The target was a fumarate hydratase from an unclassified *Erwinia*, and the starting binder was a nanobody; residues are numbered sequentially along each chain as shown.

Target sequence: MREENVTTDEDMAEAKAICNEIGGAVLTILGEKQAFTLESLITTLKRLKATDYNYGEERTKAAERALFILGTFL

Starting nanobody: EVQLAESGGGLVEPGGSLRLSCAASGRVTSNTILGWGRQAPGKQRELVATILSVGGTNYVDSVKGRFTISRDNAKNTVYLQMNSLKPEDTAVYYCNAFTFGIDIPLRISWGQGTQVTVSS

A model of the two together, with the target as the first chain:
């Protein structure tokens, strides 16, 4: 258990970053009053990633991983 | 926590095949998404394939039609069948588990990695 404190923090931070991108897309759908479906979530996250040129390397990576995970449920 | 142990890597010629295995243990549930990622030299780790306990899958475009992910839920083991291997597939391949749910911490766990080298 002790040897995983640093690894655990990184693993949890990676998962949180992925979920933060998904959560942002969810709020965007709701704020734009779009129909909420898995497809609209994926499309919205792709749009957010593509339109924010200041997204940065880490957010881009998290969004790509989020899209990959969401795609598993199609 | 989920513990992951990969095996099956090696050196293979272009066009060859390899089968990777990963034994998952610990708190593996029906909400655990198992998968494979890889890290090529000088590149960031990328997800390659994912699989649900109920069999849904996803693949990165570069491996579609060549790689197949499968899982044996009774053994908590995930496999990656890699066919028509290319030099571009050379990487350390990592098993992963994404866990979530009310009674499970939000986490991505990664294994230690197994080297796959595709070279003539």
């Amino acid at each position: 258990m002790r040897e995983e404190n640093v690894t655990t923090d990184e693993d949890m931070a990676e998962a949180k970053a992925i979920c933060n991108e998904i959560g942002g897309a969810v709020l965007t759908i709701l704020g734009e009053k779009q129909a909420f479906t898995l497809e609209s979530l994926i499309t919205t996250l792709k749009r957010l990633k593509a339109t924010d040129y200041n997204y940065g390397e880490e957010r881009t990576k998290a969004a790509e991983r989020a899209l990959f995970i969401l795609g598993t449920f199609l | 926590e989920v513990q992951l142990a990969e095996s099956g890597g090696g050196l293979v010629e272009p066009g060859g095949s390899l089968r990777l295995s990963c034994a998952a243990s610990g708190r593996v549930t029906s909400n655990t998404i198992l998968g494979w990622g890889r890290q090529a030299p000088g590149k960031q780790r990328e997800l390659v394939a994912t699989i649900l306990s109920v069999g849904g899958t996803n693949y990165v475009d570069s491996v579609k039609g060549r790689f197949t992910i499968s899982r044996d839920n009774a053994k908590n083991t995930v496999y990656l069948q890699m066919n028509s291997l290319k030099p571009e597939d050379t990487a350390v391949y990592y098993c992963n588990a994404f866990t979530f749910g009310i009674d499970i911490p939000l986490r991505i766990s990664w294994g230690q990695g197994t080297q796959v080298t595709v070279s003539s």

The structures and the effects on binding described here, however plausible, were all computed, and none was measured.

Trial 1 applied N58→T/Y59→N, two neighbouring replacements in CDR2, to the starting design. Predicted affinity fell, and the starting design remained the running best. In that design the side chain of binder N58 hydrogen-bonded to the backbone of target F68 and lay against F68, G71 and T72. T58 still hydrogen-bonded there, and to T72 as well, but it packed only on F68. Binder residue 59 sat at the edge of F68 in either form. The likeliest reason is that the smaller threonine covered less of the target than asparagine had, though the two replacements were not separated.

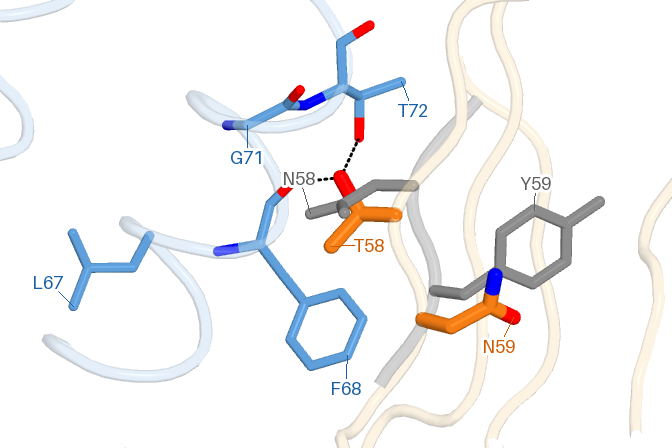
Close-up of N58→T/Y59→N with target residues L67, F68, G71 and T72; the old side chains are gray, the new ones orange and the target blue. These views use one predicted model apiece and draw its polar contacts as dashes; a bond that most other predictions lack is treated as absent in the text.

Trial 2 returned to N58 and paired it with another CDR2 position, as T50→L/N58→I. The result was a large fall in predicted affinity, so neither replacement was kept. In the running best, binder T50 packed on target F68 and T72 and hydrogen-bonded to T72, while N58 made the contacts described above. With both changed, the model could not place the binder reliably, so there were no new contacts to compare. Both incoming side chains were purely hydrocarbon and could not form the hydrogen bonds of the originals, which probably contributed to the loss.

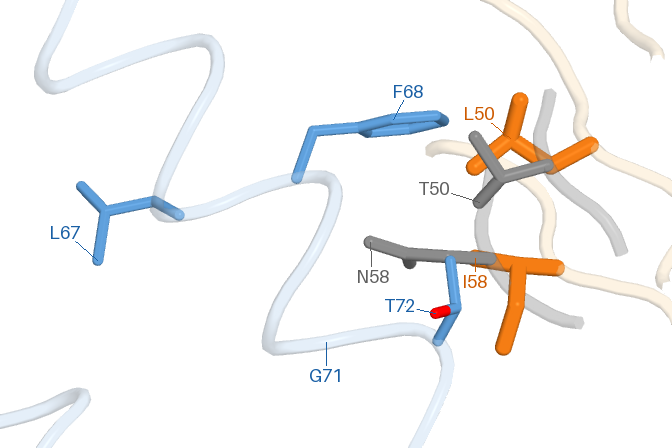
Close-up of T50→L/N58→I with target residues L67, F68, G71 and T72.

Trial 3 tested G56→L in CDR2 together with S109→N in CDR3. Predicted affinity fell against the starting design, which still stood as the running best. Glycine 56 had only grazed target T72; leucine reached T72, F73 and L74, but no more than lightly. Binder S109 had lain at the margin of D11, whereas N109 formed a hydrogen bond to T7. On paper these were small gains, so the contacts do not explain the fall.

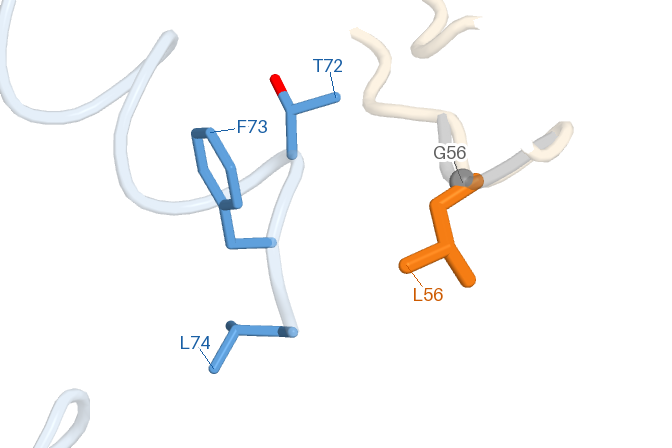
Close-up of G56→L with target residues T72, F73 and L74.

Trial 4 combined Y59→F in CDR2 with R107→Y in CDR3. Predicted affinity was essentially unchanged, and the running best was retained. F59 touched the edge of target F68 much as Y59 had. The clearer change was at position 107, where arginine had packed on T8 and D11 and tyrosine held no lasting contact with the target. Nearby, binder L106 exchanged K16 for I18, and F98 lost its packing on A15. Since the loss of arginine's contacts carried no visible cost, they probably contributed little, although a compensating effect elsewhere cannot be excluded.

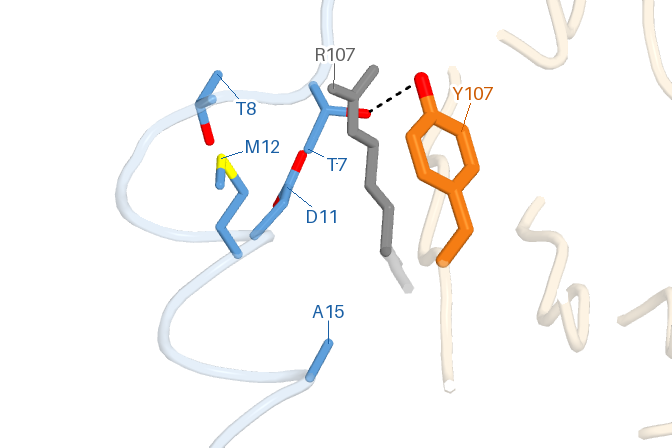
Close-up of R107→Y with target residues T7, T8, D11, M12 and A15.

Trial 5 introduced T57→S in CDR2 and F98→W in CDR3. Predicted affinity rose, and the design carrying both became the running best. Residue 57 skimmed target G71 and T72 before and after. At position 98, phenylalanine had packed on A15 and I69, while tryptophan packed on I18 and I69. Around it, binder I33 gained contact with I69, and framework R45 formed a salt bridge with D11; in exchange, Q44 lost its hydrogen bond to E57. Tryptophan's larger aromatic surface suited this greasy part of the target and may explain the gain, but T57→S came with it and its share is unknown.

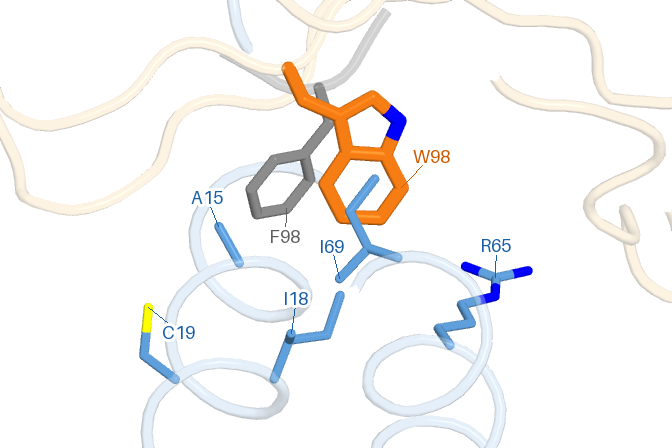
Close-up of F98→W with target residues A15, I18, C19, R65 and I69.

Trial 6 revisited two CDR2 positions with T50→I/N58→D. Predicted affinity fell by a large margin, leaving the design from trial 5 in place. Here too the binder could not be placed with confidence, so only the old contacts can be discussed: T50 against target F68 and T72, and N58 against F68, G71 and T72. Isoleucine lacked threonine's hydroxyl group, and aspartate put a negative charge where a neutral amide had been. Either change could have unsettled this polar contact, and the trial does not say which mattered more.

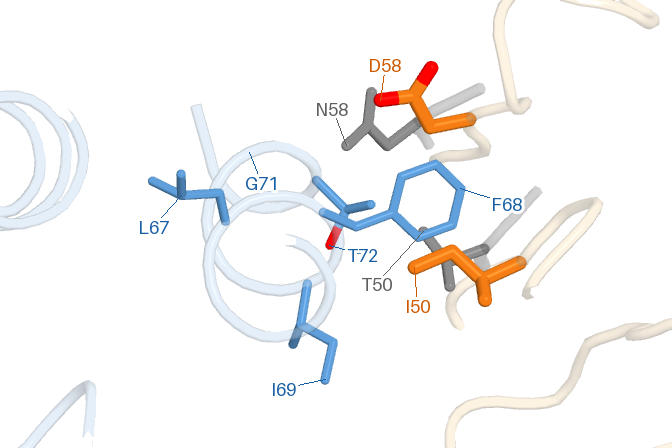
Close-up of T50→I/N58→D with target residues L67, F68, I69, G71 and T72.

Trial 7 made three replacements, L52→N in CDR2 and F100→Y/I108→P in CDR3. Predicted affinity rose again, and all three were carried forward into a new running best. N52 kept leucine's packing on target T72 and F73 and added a hydrogen bond from its side chain to the backbone of T72. Y100 packed on F73, where F100 had held no steady contact. P108 packed on D11, M12 and A15, whereas I108 had rested on E14 and A15. Framework W110 also gained packing on D11 and a hydrogen bond from its backbone to T7. The rise plausibly came from adding polar contacts without giving up the greasy ones, but the trial did not apportion it among the three.

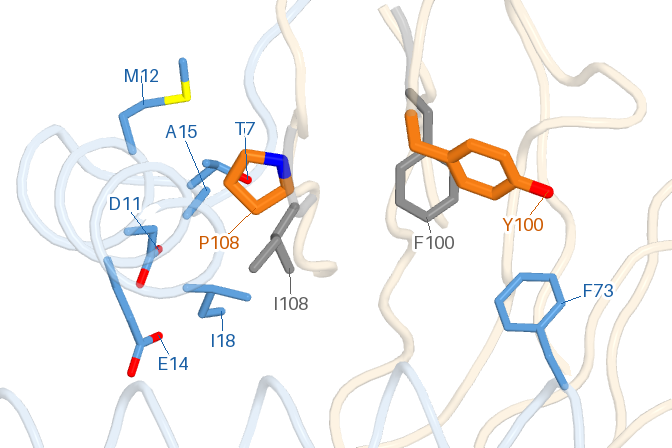
Close-up of F100→Y/I108→P with target residues T7, D11, M12, E14, A15, I18 and F73.

Trial 8 placed I51→L/S57→G in CDR2 and P105→R in CDR3 of this new running best. Predicted affinity dropped steeply, and the three were discarded. None of the original residues had been a major contact: I51 brushed target T72, S57 brushed G71 and T72, and P105 brushed C19. L51 and R105 did no more, while G57 gained a backbone-to-backbone hydrogen bond with T72. Farther off, W110 lost both its packing on D11 and its hydrogen bond to T7, and P108 left M12 but bonded to T7 through its backbone. These shifts show a rearranged edge, yet they do not account for so large a drop.

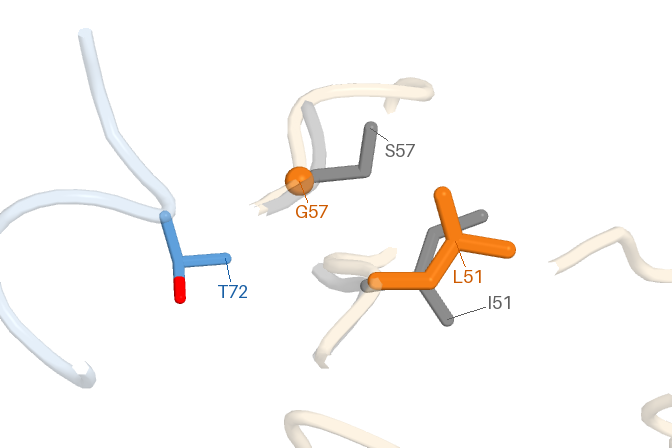
Close-up of I51→L/S57→G with target residue T72.

Trial 9 stayed within CDR2, with N52→I/S57→T. There was again a large fall in predicted affinity, and the running best did not change. I52 still packed on target T72 and F73, but the hydrogen bond from N52 to the backbone of T72 was gone. T57 touched G71 and T72 as lightly as S57 had. Packing alone therefore seems not to have been enough at position 52, probably because isoleucine has no polar group to replace the amide. The return to threonine at 57 could also have played a part.

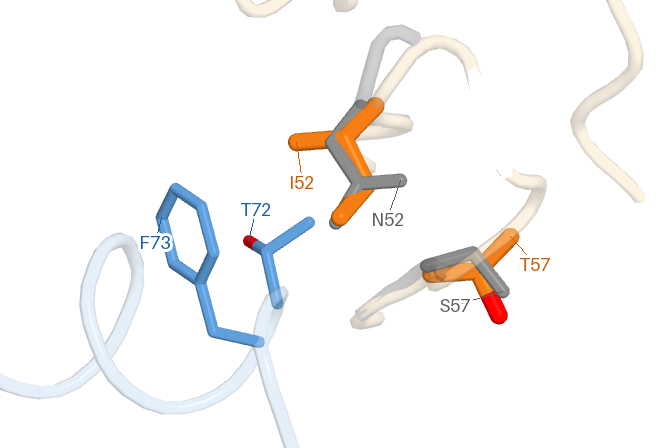
Close-up of N52→I/S57→T with target residues T72 and F73.

Trial 10 spread its replacements over all three loops: I33→T in CDR1, G56→R in CDR2 and S109→G in CDR3. Predicted affinity fell, so the running best was kept. Binder I33 had packed on target F73, and T33 only skirted T72 and F73. R56 gained a hydrogen bond from its side chain to the backbone of F73, while residue 109 remained at the fringe of T7. The new bond did not offset the rest. A plausible cause is that the smaller, more polar threonine gave F73 less greasy surface to rest against.

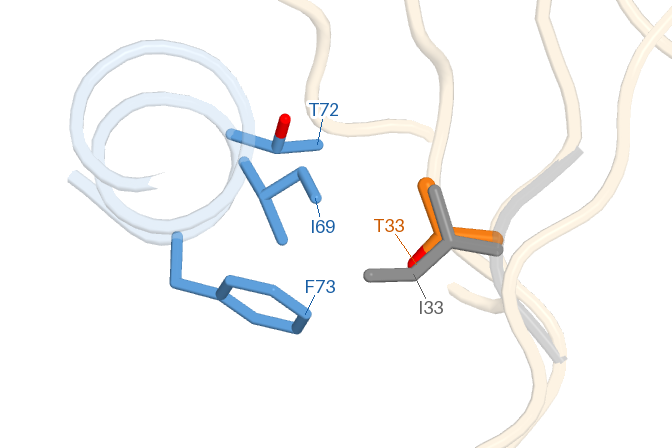
Close-up of I33→T with target residues I69, T72 and F73.

Trial 11 altered CDR3 alone, through Y100→R/R107→G/P108→I. Predicted affinity fell far below that of the running best, which was retained. R100 lost the packing that Y100 had made on target F73. G107 had no steady contact, though R107 had by then only grazed M12. I108 moved back to E14 and A15, giving up D11 and M12, and W110 lost its contacts with T7 and D11. Exchanging an aromatic ring for a charged, flexible chain beside F73 was probably unfavourable, but the loss cannot be divided among the three positions.

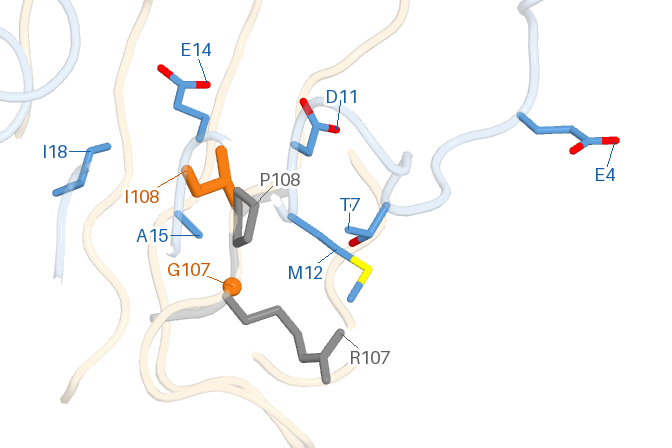
Close-up of R107→G/P108→I with target residues E4, T7, D11, M12, E14, A15 and I18.

Trial 12 paired I51→T in CDR2 with L106→W in CDR3. The outcome was a large drop in predicted affinity, and neither replacement was adopted. Binder L106 had packed on target A15, I18 and C19; W106 packed on C19 and I69 instead. T51 grazed T72 just as I51 had. Elsewhere Y100 lost its contact with F73. The bulk of tryptophan was probably too much for the space leucine had filled, though a contribution from I51→T remains possible.

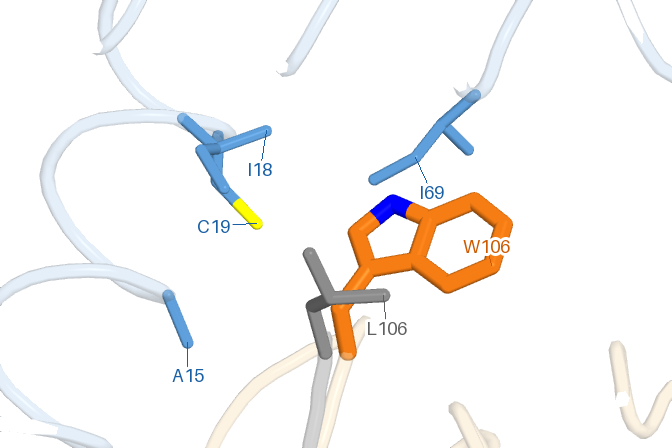
Close-up of L106→W with target residues A15, I18, C19 and I69.

Trial 13 made two conservative CDR3 replacements, I104→V/L106→I. Even so, predicted affinity fell, and the running best stood. V104 met target M12 as faintly as I104 had. I106 kept A15 and C19 but lost I18, and W110 again gave up D11 and its bond to T7. Isoleucine is as greasy as leucine but branched differently, so shape rather than polarity may have been the difficulty at 106.

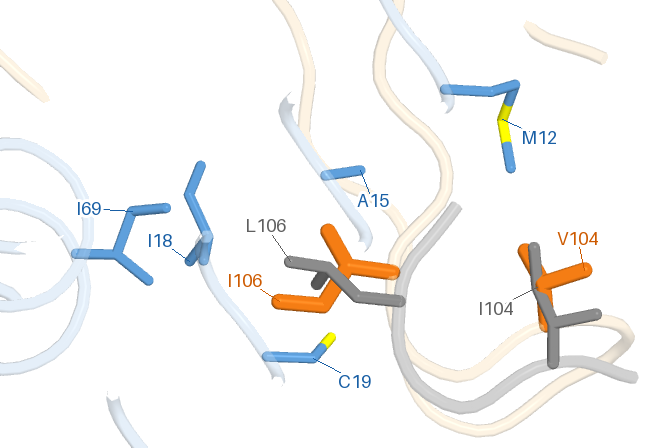
Close-up of I104→V/L106→I with target residues M12, A15, I18, C19 and I69.

Trial 14 tried G56→S/Y59→R in CDR2. Predicted affinity stayed about level, and the running best was left as it was. The side chain of S56 hydrogen-bonded to the backbone of target T72 and L74, but N52 lost its own bond to the backbone of T72. R59 remained at the margin of F68. One polar contact may simply have been traded for another, which would fit the flat result.

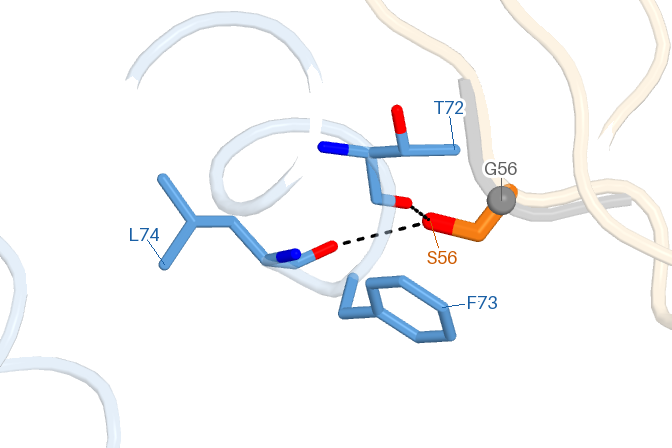
Close-up of G56→S with target residues T72, F73 and L74.

Trial 15 joined S57→T in CDR2 to P108→Q in CDR3. Predicted affinity fell heavily, and both were dropped. Q108 formed a hydrogen bond to target E14 but lost proline's packing on D11, M12 and A15. The salt bridge between binder R45 and D11 disappeared, as did W110's contacts with T7 and D11. Glutamine's polar, flexible chain was probably a poor substitute for compact, greasy proline, with the usual reservation about the accompanying change at 57.

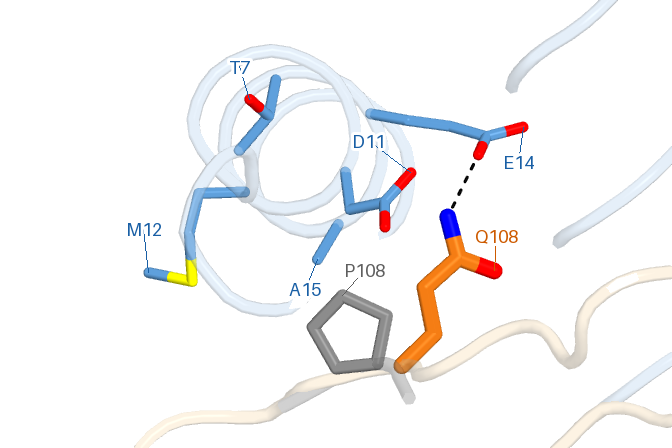
Close-up of P108→Q with target residues T7, D11, M12, E14 and A15.

Trial 16 replaced two CDR3 residues, Y100→F/L106→H. Predicted affinity dropped sharply, and the running best was unchanged. F100 lost the packing of Y100 on target F73, although only a hydroxyl group had been removed. H106 merely brushed M12, A15 and C19, where L106 had packed firmly on A15, I18 and C19. The more polar histidine was probably ill suited to that greasy surface, but the two losses were not separated.

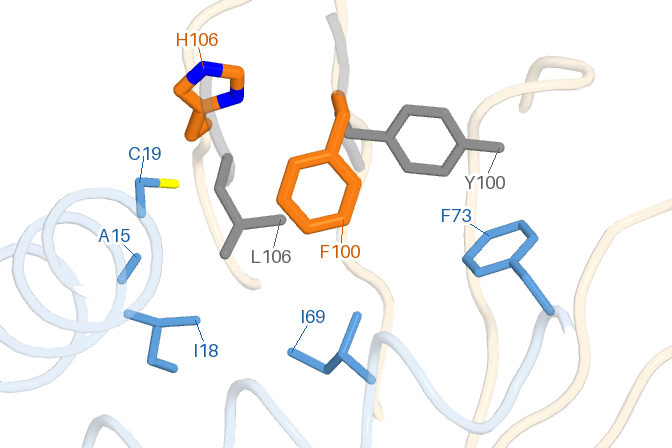
Close-up of Y100→F/L106→H with target residues A15, I18, C19, I69 and F73.

Trial 17 took three CDR3 positions back to their starting residues, with W98→F/Y100→F/P108→I. Predicted affinity fell, and the running best was retained. F98 still packed on target I18 and I69, but F100 had no steady hold on F73. I108 packed on E14 and A15 and formed a backbone-to-backbone hydrogen bond with D11, while R45 lost its salt bridge to D11. The smaller ring at 98 and the lost contact at 100 may both have counted; their shares remain unresolved.

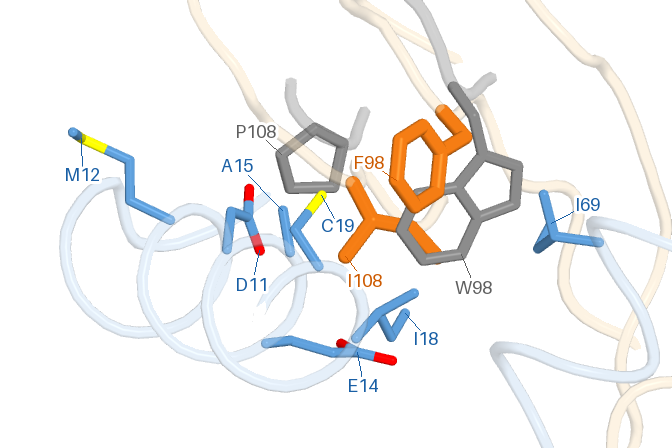
Close-up of W98→F/P108→I with target residues D11, M12, E14, A15, I18, C19 and I69.

The best design overall was therefore the one from trial 7, which carried L52→N, T57→S, F98→W, F100→Y and I108→P. Its predicted affinity was far above that of the starting design.

Best design: EVQLAESGGGLVEPGGSLRLSCAASGRVTSNTILGWGRQAPGKQRELVATINSVGGSNYVDSVKGRFTISRDNAKNTVYLQMNSLKPEDTAVYYCNAWTYGIDIPLRPSWGQGTQVTVSS

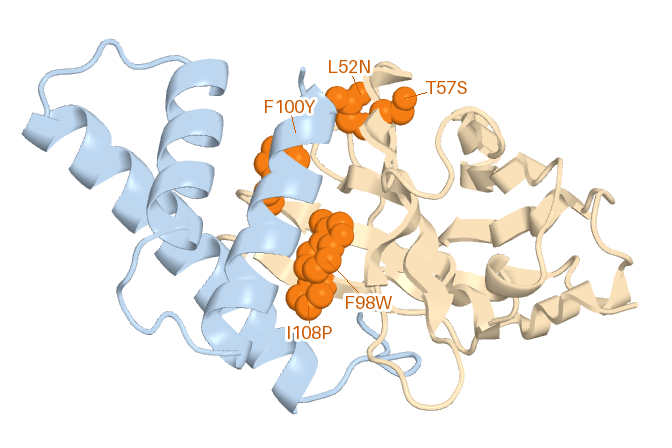
The whole final complex, with the target in pale blue, the binder in pale orange and the side chains that differ from the start as orange spheres.

Taken together, the predictions favoured a binder that matched two kinds of surface on this target. The first was greasy, formed by A15, I18, C19 and I69. Binder position 106 called for leucine: isoleucine, tryptophan and histidine all accompanied losses. Position 98 favoured a large aromatic side chain, with tryptophan preferred to phenylalanine, though neither comparison was made in isolation. Proline at 108 covered D11, M12 and A15, and designs with isoleucine or glutamine there did worse.

The second surface, around F68, T72 and F73, rewarded side chains that combined packing with hydrogen bonding. Asparagine was favoured at 58 over threonine, isoleucine and aspartate, and at 52 over isoleucine. Threonine at 50 was best left alone, since leucine and isoleucine both appeared in failed pairs. Tyrosine at 100 held F73 where phenylalanine and arginine did not, and a greasy residue at 33 seemed to help there too.

Some positions gave less to work with. Residue 59 tolerated phenylalanine and arginine in trials that came out level, and serine at 56 was likewise tolerated, whereas leucine and arginine at 56 accompanied falls. Light contact was no guarantee of freedom, however, as the designs altered at 51 fared badly for reasons the contacts did not reveal. A new hydrogen bond was no guarantee of improvement either. The predictions therefore advised against stripping polar groups from 50, 52 and 58, against placing polar or oversized side chains at 106, and against judging a replacement by its own contacts alone. In every losing trial that started from the best design, W110 lost its hydrogen bond to T7; whether that was a cause or only a sign of a disturbed interface remained open.